User: How does a small protein cover a long helical surface where greasy side chains lie among charged ones? The target is the flagellar protein FlgN from the FCB group, and the binder has 64 residues.

Target: MSIQTDTSAQVDFLDAQCADFQQMQGLGRRQRECLIRDDLEGLSEAMTQMQELMVKVRVRQRDMAPGLTHHVRRQPEVAERVERLRHLIESISQVRTQSETAAQHLLGETRAELDQSNRQRKATRGYGLPARVNEPRFTDGFR

Starting binder: MLSFSEKFIKKIFKKKNKIIGRFLIDLIDSINNPPLMFQPKYSEEEKKEFEEERKELKEILKYD

Predicted complex (target, then binder):
């Protein structure tokens, strides 16, 4: 059985994955920018595009990943692309962490605003943890 | 400093929460069902923490 045939198919698979992960990197950066700018429409659009791309990548991985045996992974052409893909994944993960932080801040601000409003109403107490009254202003809700 | 109706404020926060919460759930789902075999492996305890956060986010998304 030809090792070159197996290697060529895996190189093509990894090249397609790298191309799609490069697109995911760009979308991830756009999502981060949208979160920073509070651009919900742009974020929602980028989220839809990201999910479509992840479906493509997952299907390709399921179909082709079983062929990525330890023997094939030792081939220089395959190893090079695996390493390139690893670097892409690391970059995407860094952006994802930054976006998660920004998203959690936005979500935390919203929870604090709602908790403050509820406390200003008639009494509800007893959760044990007081809400942090850290949110700056009600008028910021317009943006 | 009374100017906003509570209904208007809740409407804005509800839409924002749904979009932001959905974004975070998508991130967690990509960790639990990674698209590529090279993604970091998480311990069972870390996966459990992600699932607990996912449940909390889903409660927020049901907020009406």
């Amino acid at each position: 059985m030809s090792i070159q045939t197996d290697t060529s198919a895996q190189v093509d698979f990894l090249d397609a994955q790298c191309a799609d992960f490069q697109q995911m990197q760009g979308l991830g950066r756009r999502q981060r920018e949208c979160l920073i700018r509070d651009d919900l429409e742009g974020l929602s659009e980028a989220m839809t595009q990201m999910q479509e791309l992840m479906v493509k990548v997952r299907v390709r991985q399921r179909d082709m990943a079983p062929g990525l045996t330890h023997h094939v992974r030792r081939q220089p052409e395959v190893a090079e692309r695996v390493e390139r893909l690893r670097h892409l994944i690391e970059s995407i993960s860094q952006v994802r962490t930054q976006s998660e932080t920004a998203a959690q801040h936005l979500l935390g601000e919203t929870r604090a605003e709602l908790d403050q409003s509820n406390r200003q109403r008639k009494a509800t107490r007893g959760y044990g943890l007081p809400a942090r009254v850290n949110e700056p202003r009600f008028t910021d809700g317009f943006r | 400093m009374l100017s906003f109706s509570e209904k208007f404020i809740k409407k804005i926060f509800k839409k924002k929460n749904k979009i932001i919460g959905r974004f975070l759930i998508d991130l967690i789902d990509s960790i639990n069902n990674p698209p590529l075999m090279f993604q970091p492996k998480y311990s069972e305890e870390e996966k459990k923490e992600f699932e607990e956060e996912r449940k909390e986010l889903k409660e927020i998304l049901k907020y009406d």

Model: It has to bury nonpolar surface while leaving polar groups a partner or access to water. All structures and outcomes here are computed, not measured.

User: The first trial is Glu6Gly/Asp26Ala/Asp29Leu, in the binder's first helix. Glu6 has no steady partner, Asp26 grazes target Met47 and Gln51, and Asp29 grazes target Arg58. What happens?

Model: Predicted binding is weaker, and no reliable pose emerges, so the cause is unclear. The starting design remains the current lead.

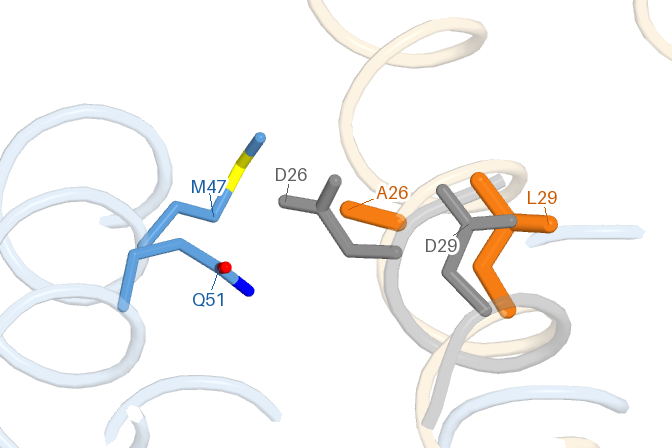
Asp26Ala/Asp29Leu overlaid on the earlier pose near target Met47 and Gln51, with old side chains gray, new ones orange and target residues blue. These views use one predicted model apiece and draw its polar contacts as dashes; some don't hold up in repeat predictions, and the text doesn't count them.

User: And Lys16Arg/Arg22Pro/Phe38Ser? Lys16 forms a salt bridge with target Asp38, Arg22 meets target Met47, and loop residue Phe38 touches target Val82, Leu85 and Ile89.

Model: The modelled interface deteriorates, with the binder's placement uncertain. Proline may disrupt the helix and serine may forfeit nonpolar contact, but neither is tested alone.

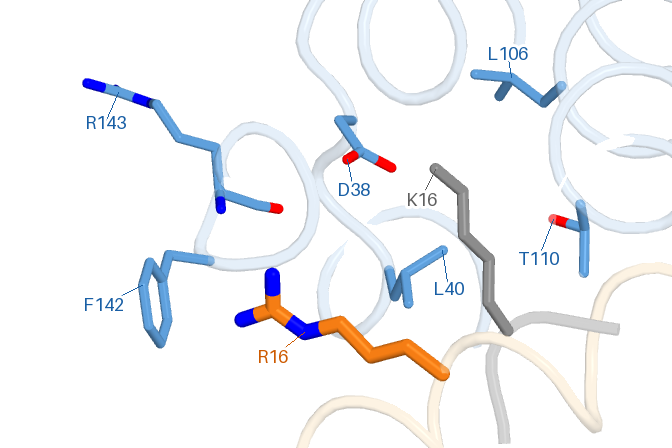
Lys16Arg overlaid on the earlier pose near target Asp38, Leu40 and Leu106.

User: Asn17, in the first helix, rests against target Leu107. What does Asn17Tyr do?

Model: Predicted binding is much stronger, and this becomes the current lead. Tyrosine contacts target Leu107, Thr110, Arg111 and Leu114 and hydrogen-bonds to Arg111. Its ring probably covers surface beyond asparagine's reach while still offering a polar tip.

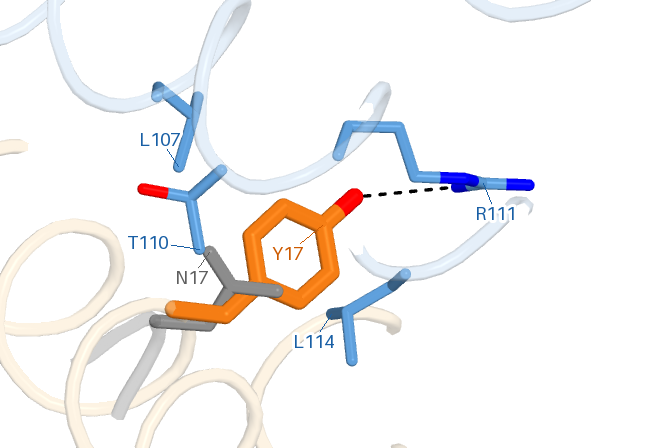
Asn17Tyr with target Leu107, Thr110, Arg111 and Leu114.

User: Further along, Leu27 lies against target Arg96 and Glu100. What about Leu27Ala?

Model: Predicted affinity is far lower. Alanine still touches both, but presumably covers less of the carbon stems of these charged residues.

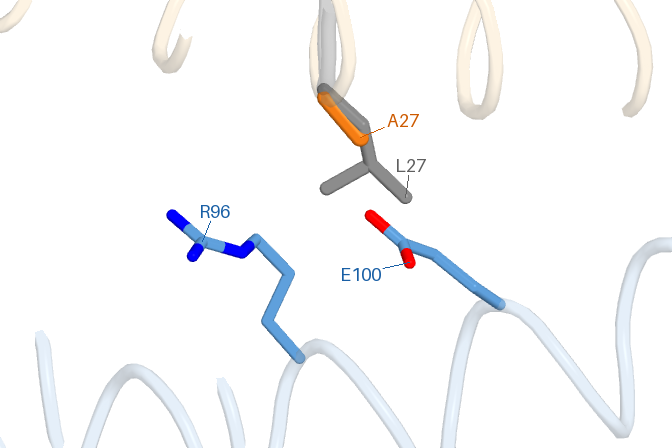
Leu27Ala beside target Arg96 and Glu100.

User: In the current lead, loop residue Leu36 only brushes target Gln61. How does Leu36Phe fare?

Model: It is predicted to weaken binding. The ring reaches target Phe21 and Ile89, seemingly suitable partners, so the contacts don't explain the result.

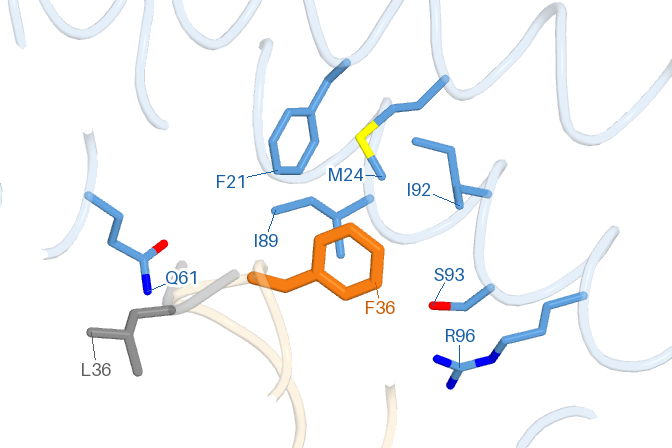
Leu36Phe near target Phe21, Gln61 and Ile89.

User: Phe38 now sits against target Leu85 and Ile89. And with Phe38Tyr?

Model: Predicted binding is weaker. Tyrosine only skims target Arg73 and Ile89, perhaps because its hydroxyl is costly to bury in a nonpolar patch.

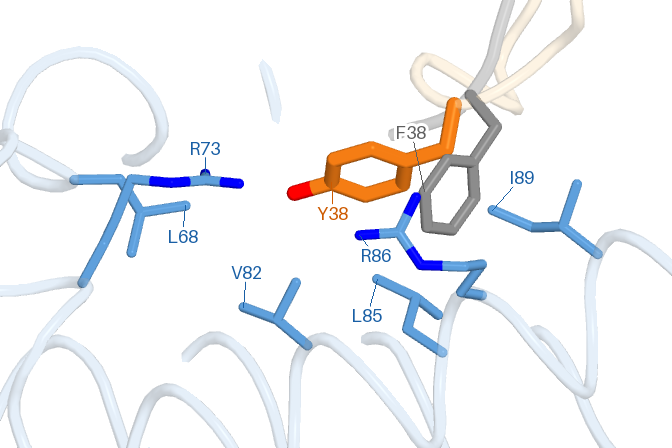
Phe38Tyr among target Arg73, Leu85 and Ile89.

User: What of Gly21Leu/Leu24Tyr/Leu36Lys? Gly21 and Leu36 lightly touch target Leu107 and Gln61 respectively, while Leu24 meets target Glu100, Ala103 and Gln104.

Model: The modelled interface deteriorates sharply, leaving no trustworthy pose. Crowding along the helix or a new charge in the loop could be responsible, but the effects can't be separated.

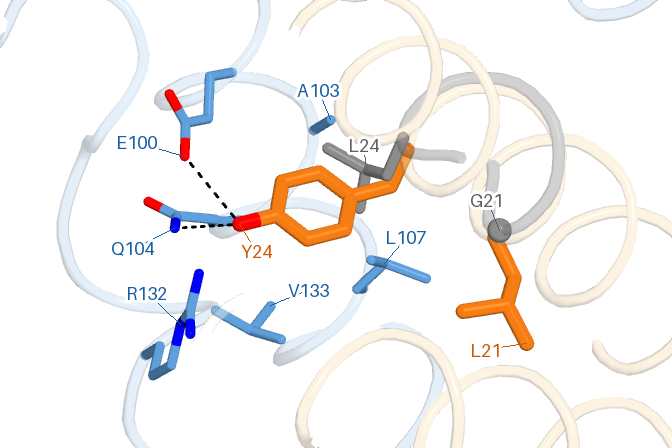
Gly21Leu/Leu24Tyr near target Glu100, Ala103, Gln104 and Leu107.

User: Consider Asp26Glu/Leu27Phe/Glu53Ser. Asp26 grazes target Met47 and Gln51, and Leu27 covers target Arg96 and Glu100. Glu53, in the second helix, hydrogen-bonds to target Gln104 near the like-charged Glu100.

Model: Predicted affinity is much lower. Glu26 hydrogen-bonds to target Gln51 and Phe27 keeps leucine's partners, but Ser53 has no lasting contact. Binder Ile60 and Tyr63 also lose contacts, suggesting that the second helix loosens, though no single swap can be blamed.

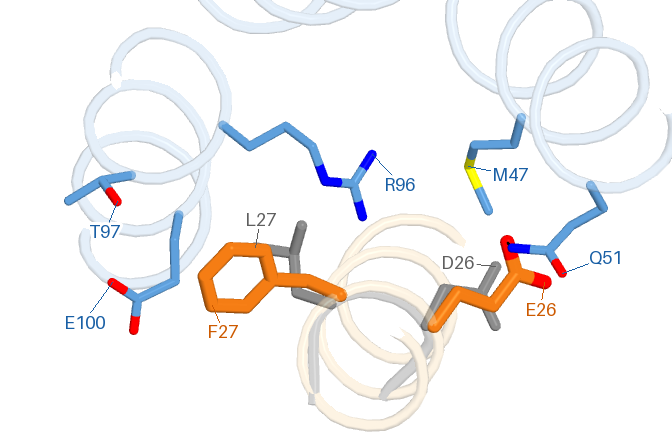
Asp26Glu/Leu27Phe with target Gln51, Arg96 and Glu100.

User: Ile20, in the first helix, nestles against target Ala103, Leu106 and Leu107. What follows from Ile20Lys?

Model: The swap is predicted to weaken binding greatly. No dependable pose results, plausibly because a charge has no partner in that nonpolar patch.

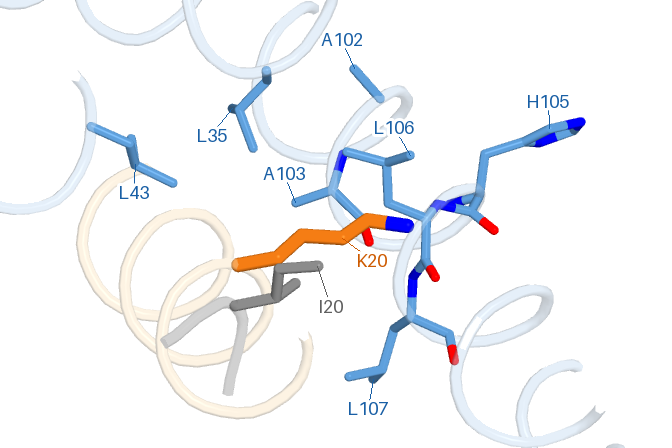
Ile20Lys overlaid on the earlier pose near target Ala103, Leu106 and Leu107.

User: What about Glu53Asp, at the residue that hydrogen-bonds to target Gln104?

Model: Predicted binding is far weaker. Aspartate forms a salt bridge with target Arg137 instead, and binder Tyr17 loses its hydrogen bond. Being one carbon shorter, aspartate may simply fail to reach Gln104.

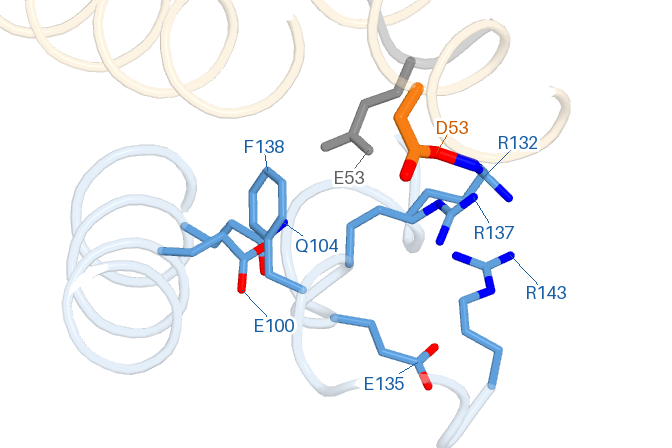
Glu53Asp with target Glu100, Gln104 and Arg137.

User: Gly21 scarcely reaches target Leu107. How does Gly21Tyr do?

Model: The modelled interface deteriorates. The ring contacts Leu107, but the binder shifts, and its Tyr17 loses both the hydrogen bond to target Arg111 and contact with Leu114. The added bulk seems to displace better interactions.

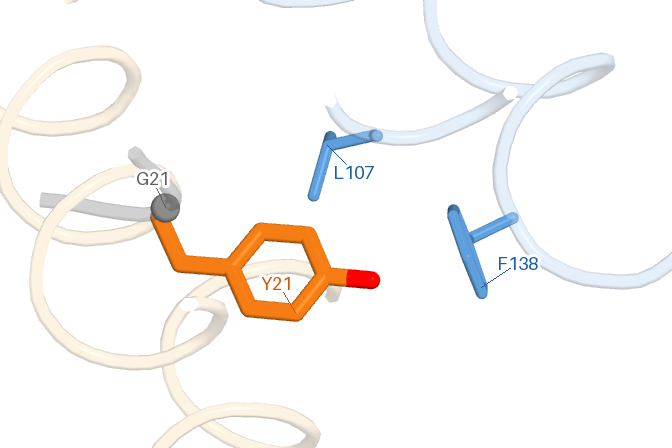
Gly21Tyr near target Leu107 and Phe138.

User: And Ile20Leu, where isoleucine touches target Ala103, Leu106 and Leu107?

Model: Predicted affinity is higher, so the swap joins Asn17Tyr in the current lead. The partners are unchanged. Leucine may fit them more comfortably, and it generally favors a helix more than isoleucine does.

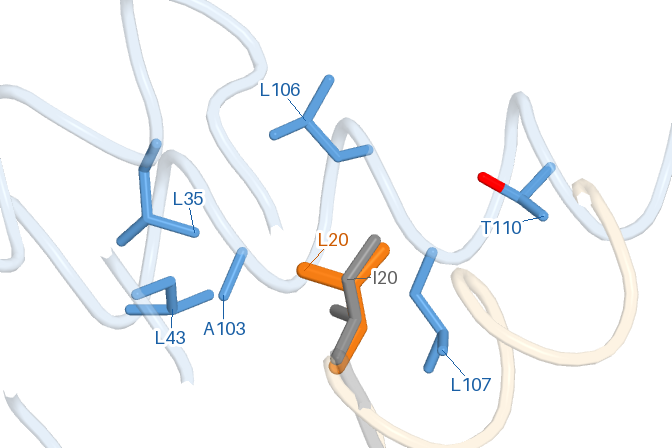
Ile20Leu against target Ala103, Leu106 and Leu107.

User: Next is Lys16Ile/Phe38Trp/Ile60Val. Lys16 pairs with target Asp38, Phe38 meets target Val82, Leu85 and Ile89, and Ile60, in the second helix, touches target Leu107.

Model: Predicted binding is much weaker, with no convincing placement. Isoleucine cannot keep the salt bridge and tryptophan may be oversized, but each swap's share is unknown.

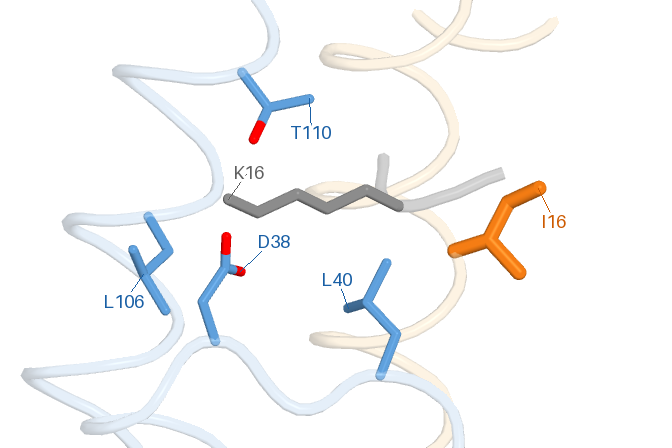
Lys16Ile overlaid on the earlier pose near target Asp38, Leu40 and Thr110.

User: With Leu20 in place, Gly21 still just brushes target Leu107. What does Gly21Tyr do here?

Model: Predicted affinity is far lower. Tyr21 touches Leu107 and hydrogen-bonds to target Arg111, but binder Ile60 and Tyr63 lose their contacts with target Leu107 and Leu114. Again, the ring appears to gain contacts at its neighbors' expense.

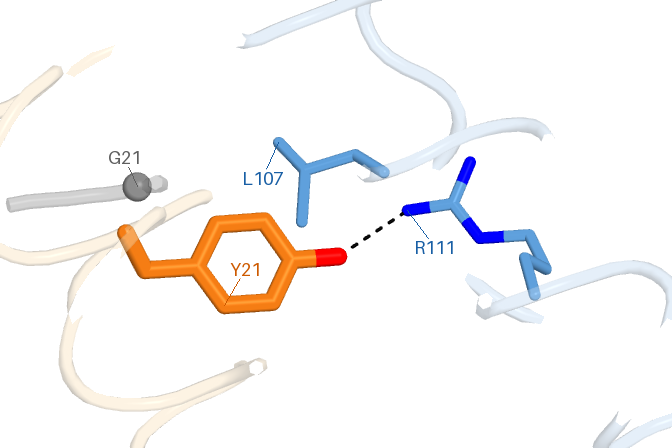
Gly21Tyr beside target Leu107 and Arg111.

User: Phe13, in the first helix, lies across target Thr110, Glu113 and Leu114. What about Phe13Ser?

Model: The modelled interface deteriorates badly. Serine hydrogen-bonds to Glu113 and still touches Leu114, but loses Thr110, while binder Ile60 and Tyr63 also shed contacts. A hydrogen bond probably cannot replace the ring's nonpolar coverage.

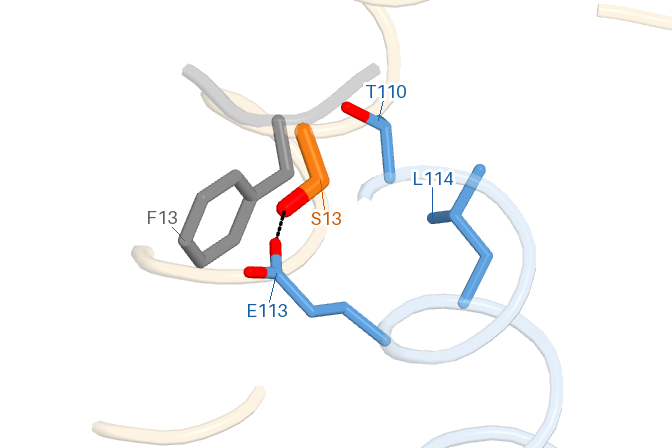
Phe13Ser with target Thr110, Glu113 and Leu114.

User: And Phe13Leu/Gly21Ala/Leu36Phe? Phe13 has those same partners, Gly21 grazes target Leu107, and Leu36 now rests on target Phe21 and Ile89.

Model: Together they are predicted to strengthen binding, and all three enter the current lead. Each keeps its predecessor's partners, so the contacts offer little explanation. Leucine may preserve coverage that serine could not, and alanine may steady the helix. None earns individual credit, particularly as Leu36Phe alone lowers predicted affinity in an earlier background.

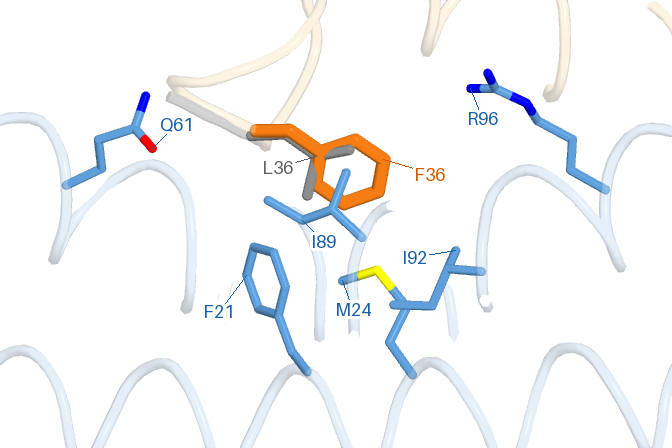
Leu36Phe among target Phe21, Met24, Ile89 and Ile92.

User: Tyr63, near the binder's end, touches target Leu114 and hydrogen-bonds to Asn118. What does Tyr63Asp do?

Model: Predicted binding is weaker. Aspartate makes no persistent contact, likely being too short and polar to do the ring's job.

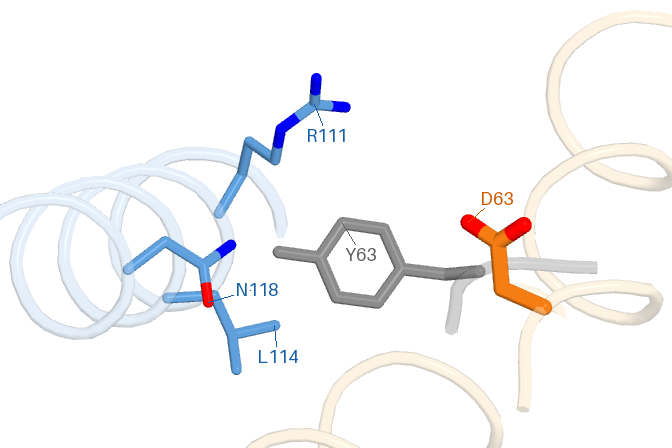
Tyr63Asp near target Arg111, Leu114 and Asn118.

User: How about Tyr17Ala/Leu24Phe/Glu53Val? Tyr17 spans target Leu107, Thr110, Arg111 and Leu114, Leu24 meets target Glu100, Ala103 and Gln104, and Glu53 bonds to that glutamine.

Model: Predicted affinity is lower. Phe24 adds target Leu107 and Leu129, and Val53 meets target Leu129 and Pro130, but Ala17 hardly reaches the target. Losing tyrosine may outweigh the additions, though this trial doesn't isolate it.

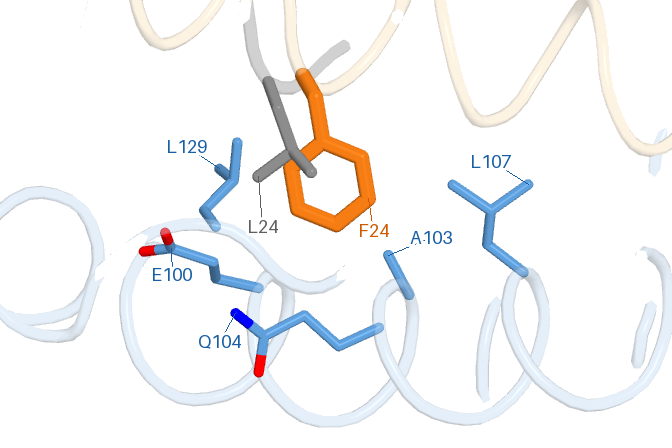
Leu24Phe with target Glu100, Ala103, Gln104, Leu107 and Leu129.

User: Ile19, in the first helix, contacts target Leu43. And Ile19Val?

Model: Predicted binding is essentially unchanged, and the current lead keeps isoleucine. Valine touches target Leu40 and Leu43, so either branched side chain seems adequate.

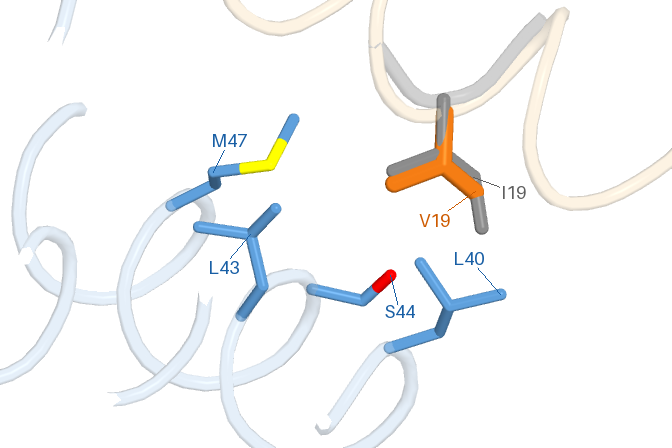
Ile19Val beside target Leu40 and Leu43.

User: Which design is best overall?

Model: The one carrying Phe13Leu/Asn17Tyr/Ile20Leu/Gly21Ala/Leu36Phe. Its interface is confidently modelled, and predicted binding is much stronger than at the start.

Final binder: MLSFSEKFIKKILKKKYKILARFLIDLIDSINNPPFMFQPKYSEEEKKEFEEERKELKEILKYD

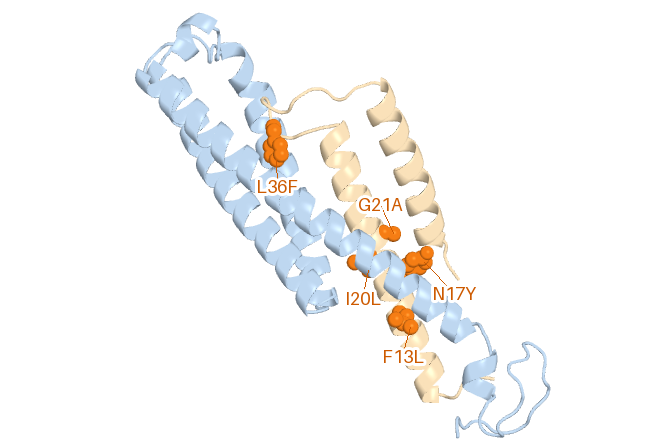
The final complex, with the target pale blue, the binder pale orange and side chains that differ from the start as orange spheres.

User: So what does this target want from a binder?

Model: The predictions favor a largely nonpolar face on the binder's first helix: tyrosine at 17 reaching target Arg111 and Leu114, leucine at 20 against target Ala103, Leu106 and Leu107, a sizeable hydrophobic residue at 13, and leucine at 27. Binder Phe23 makes broad contacts but is never varied. In the loop, phenylalanine suits 38, while the preference at 36 is unresolved.

The best model also retains polar links from binder Lys16, Glu53 and Tyr63 to target Asp38, Gln104 and Asn118 respectively, although Lys16 is never changed alone. The predictions disfavor lysine at 20, a bulky ring at 21, an added hydroxyl at 38, very small residues at 13 or 27, and shortening to aspartate at 53 or 63.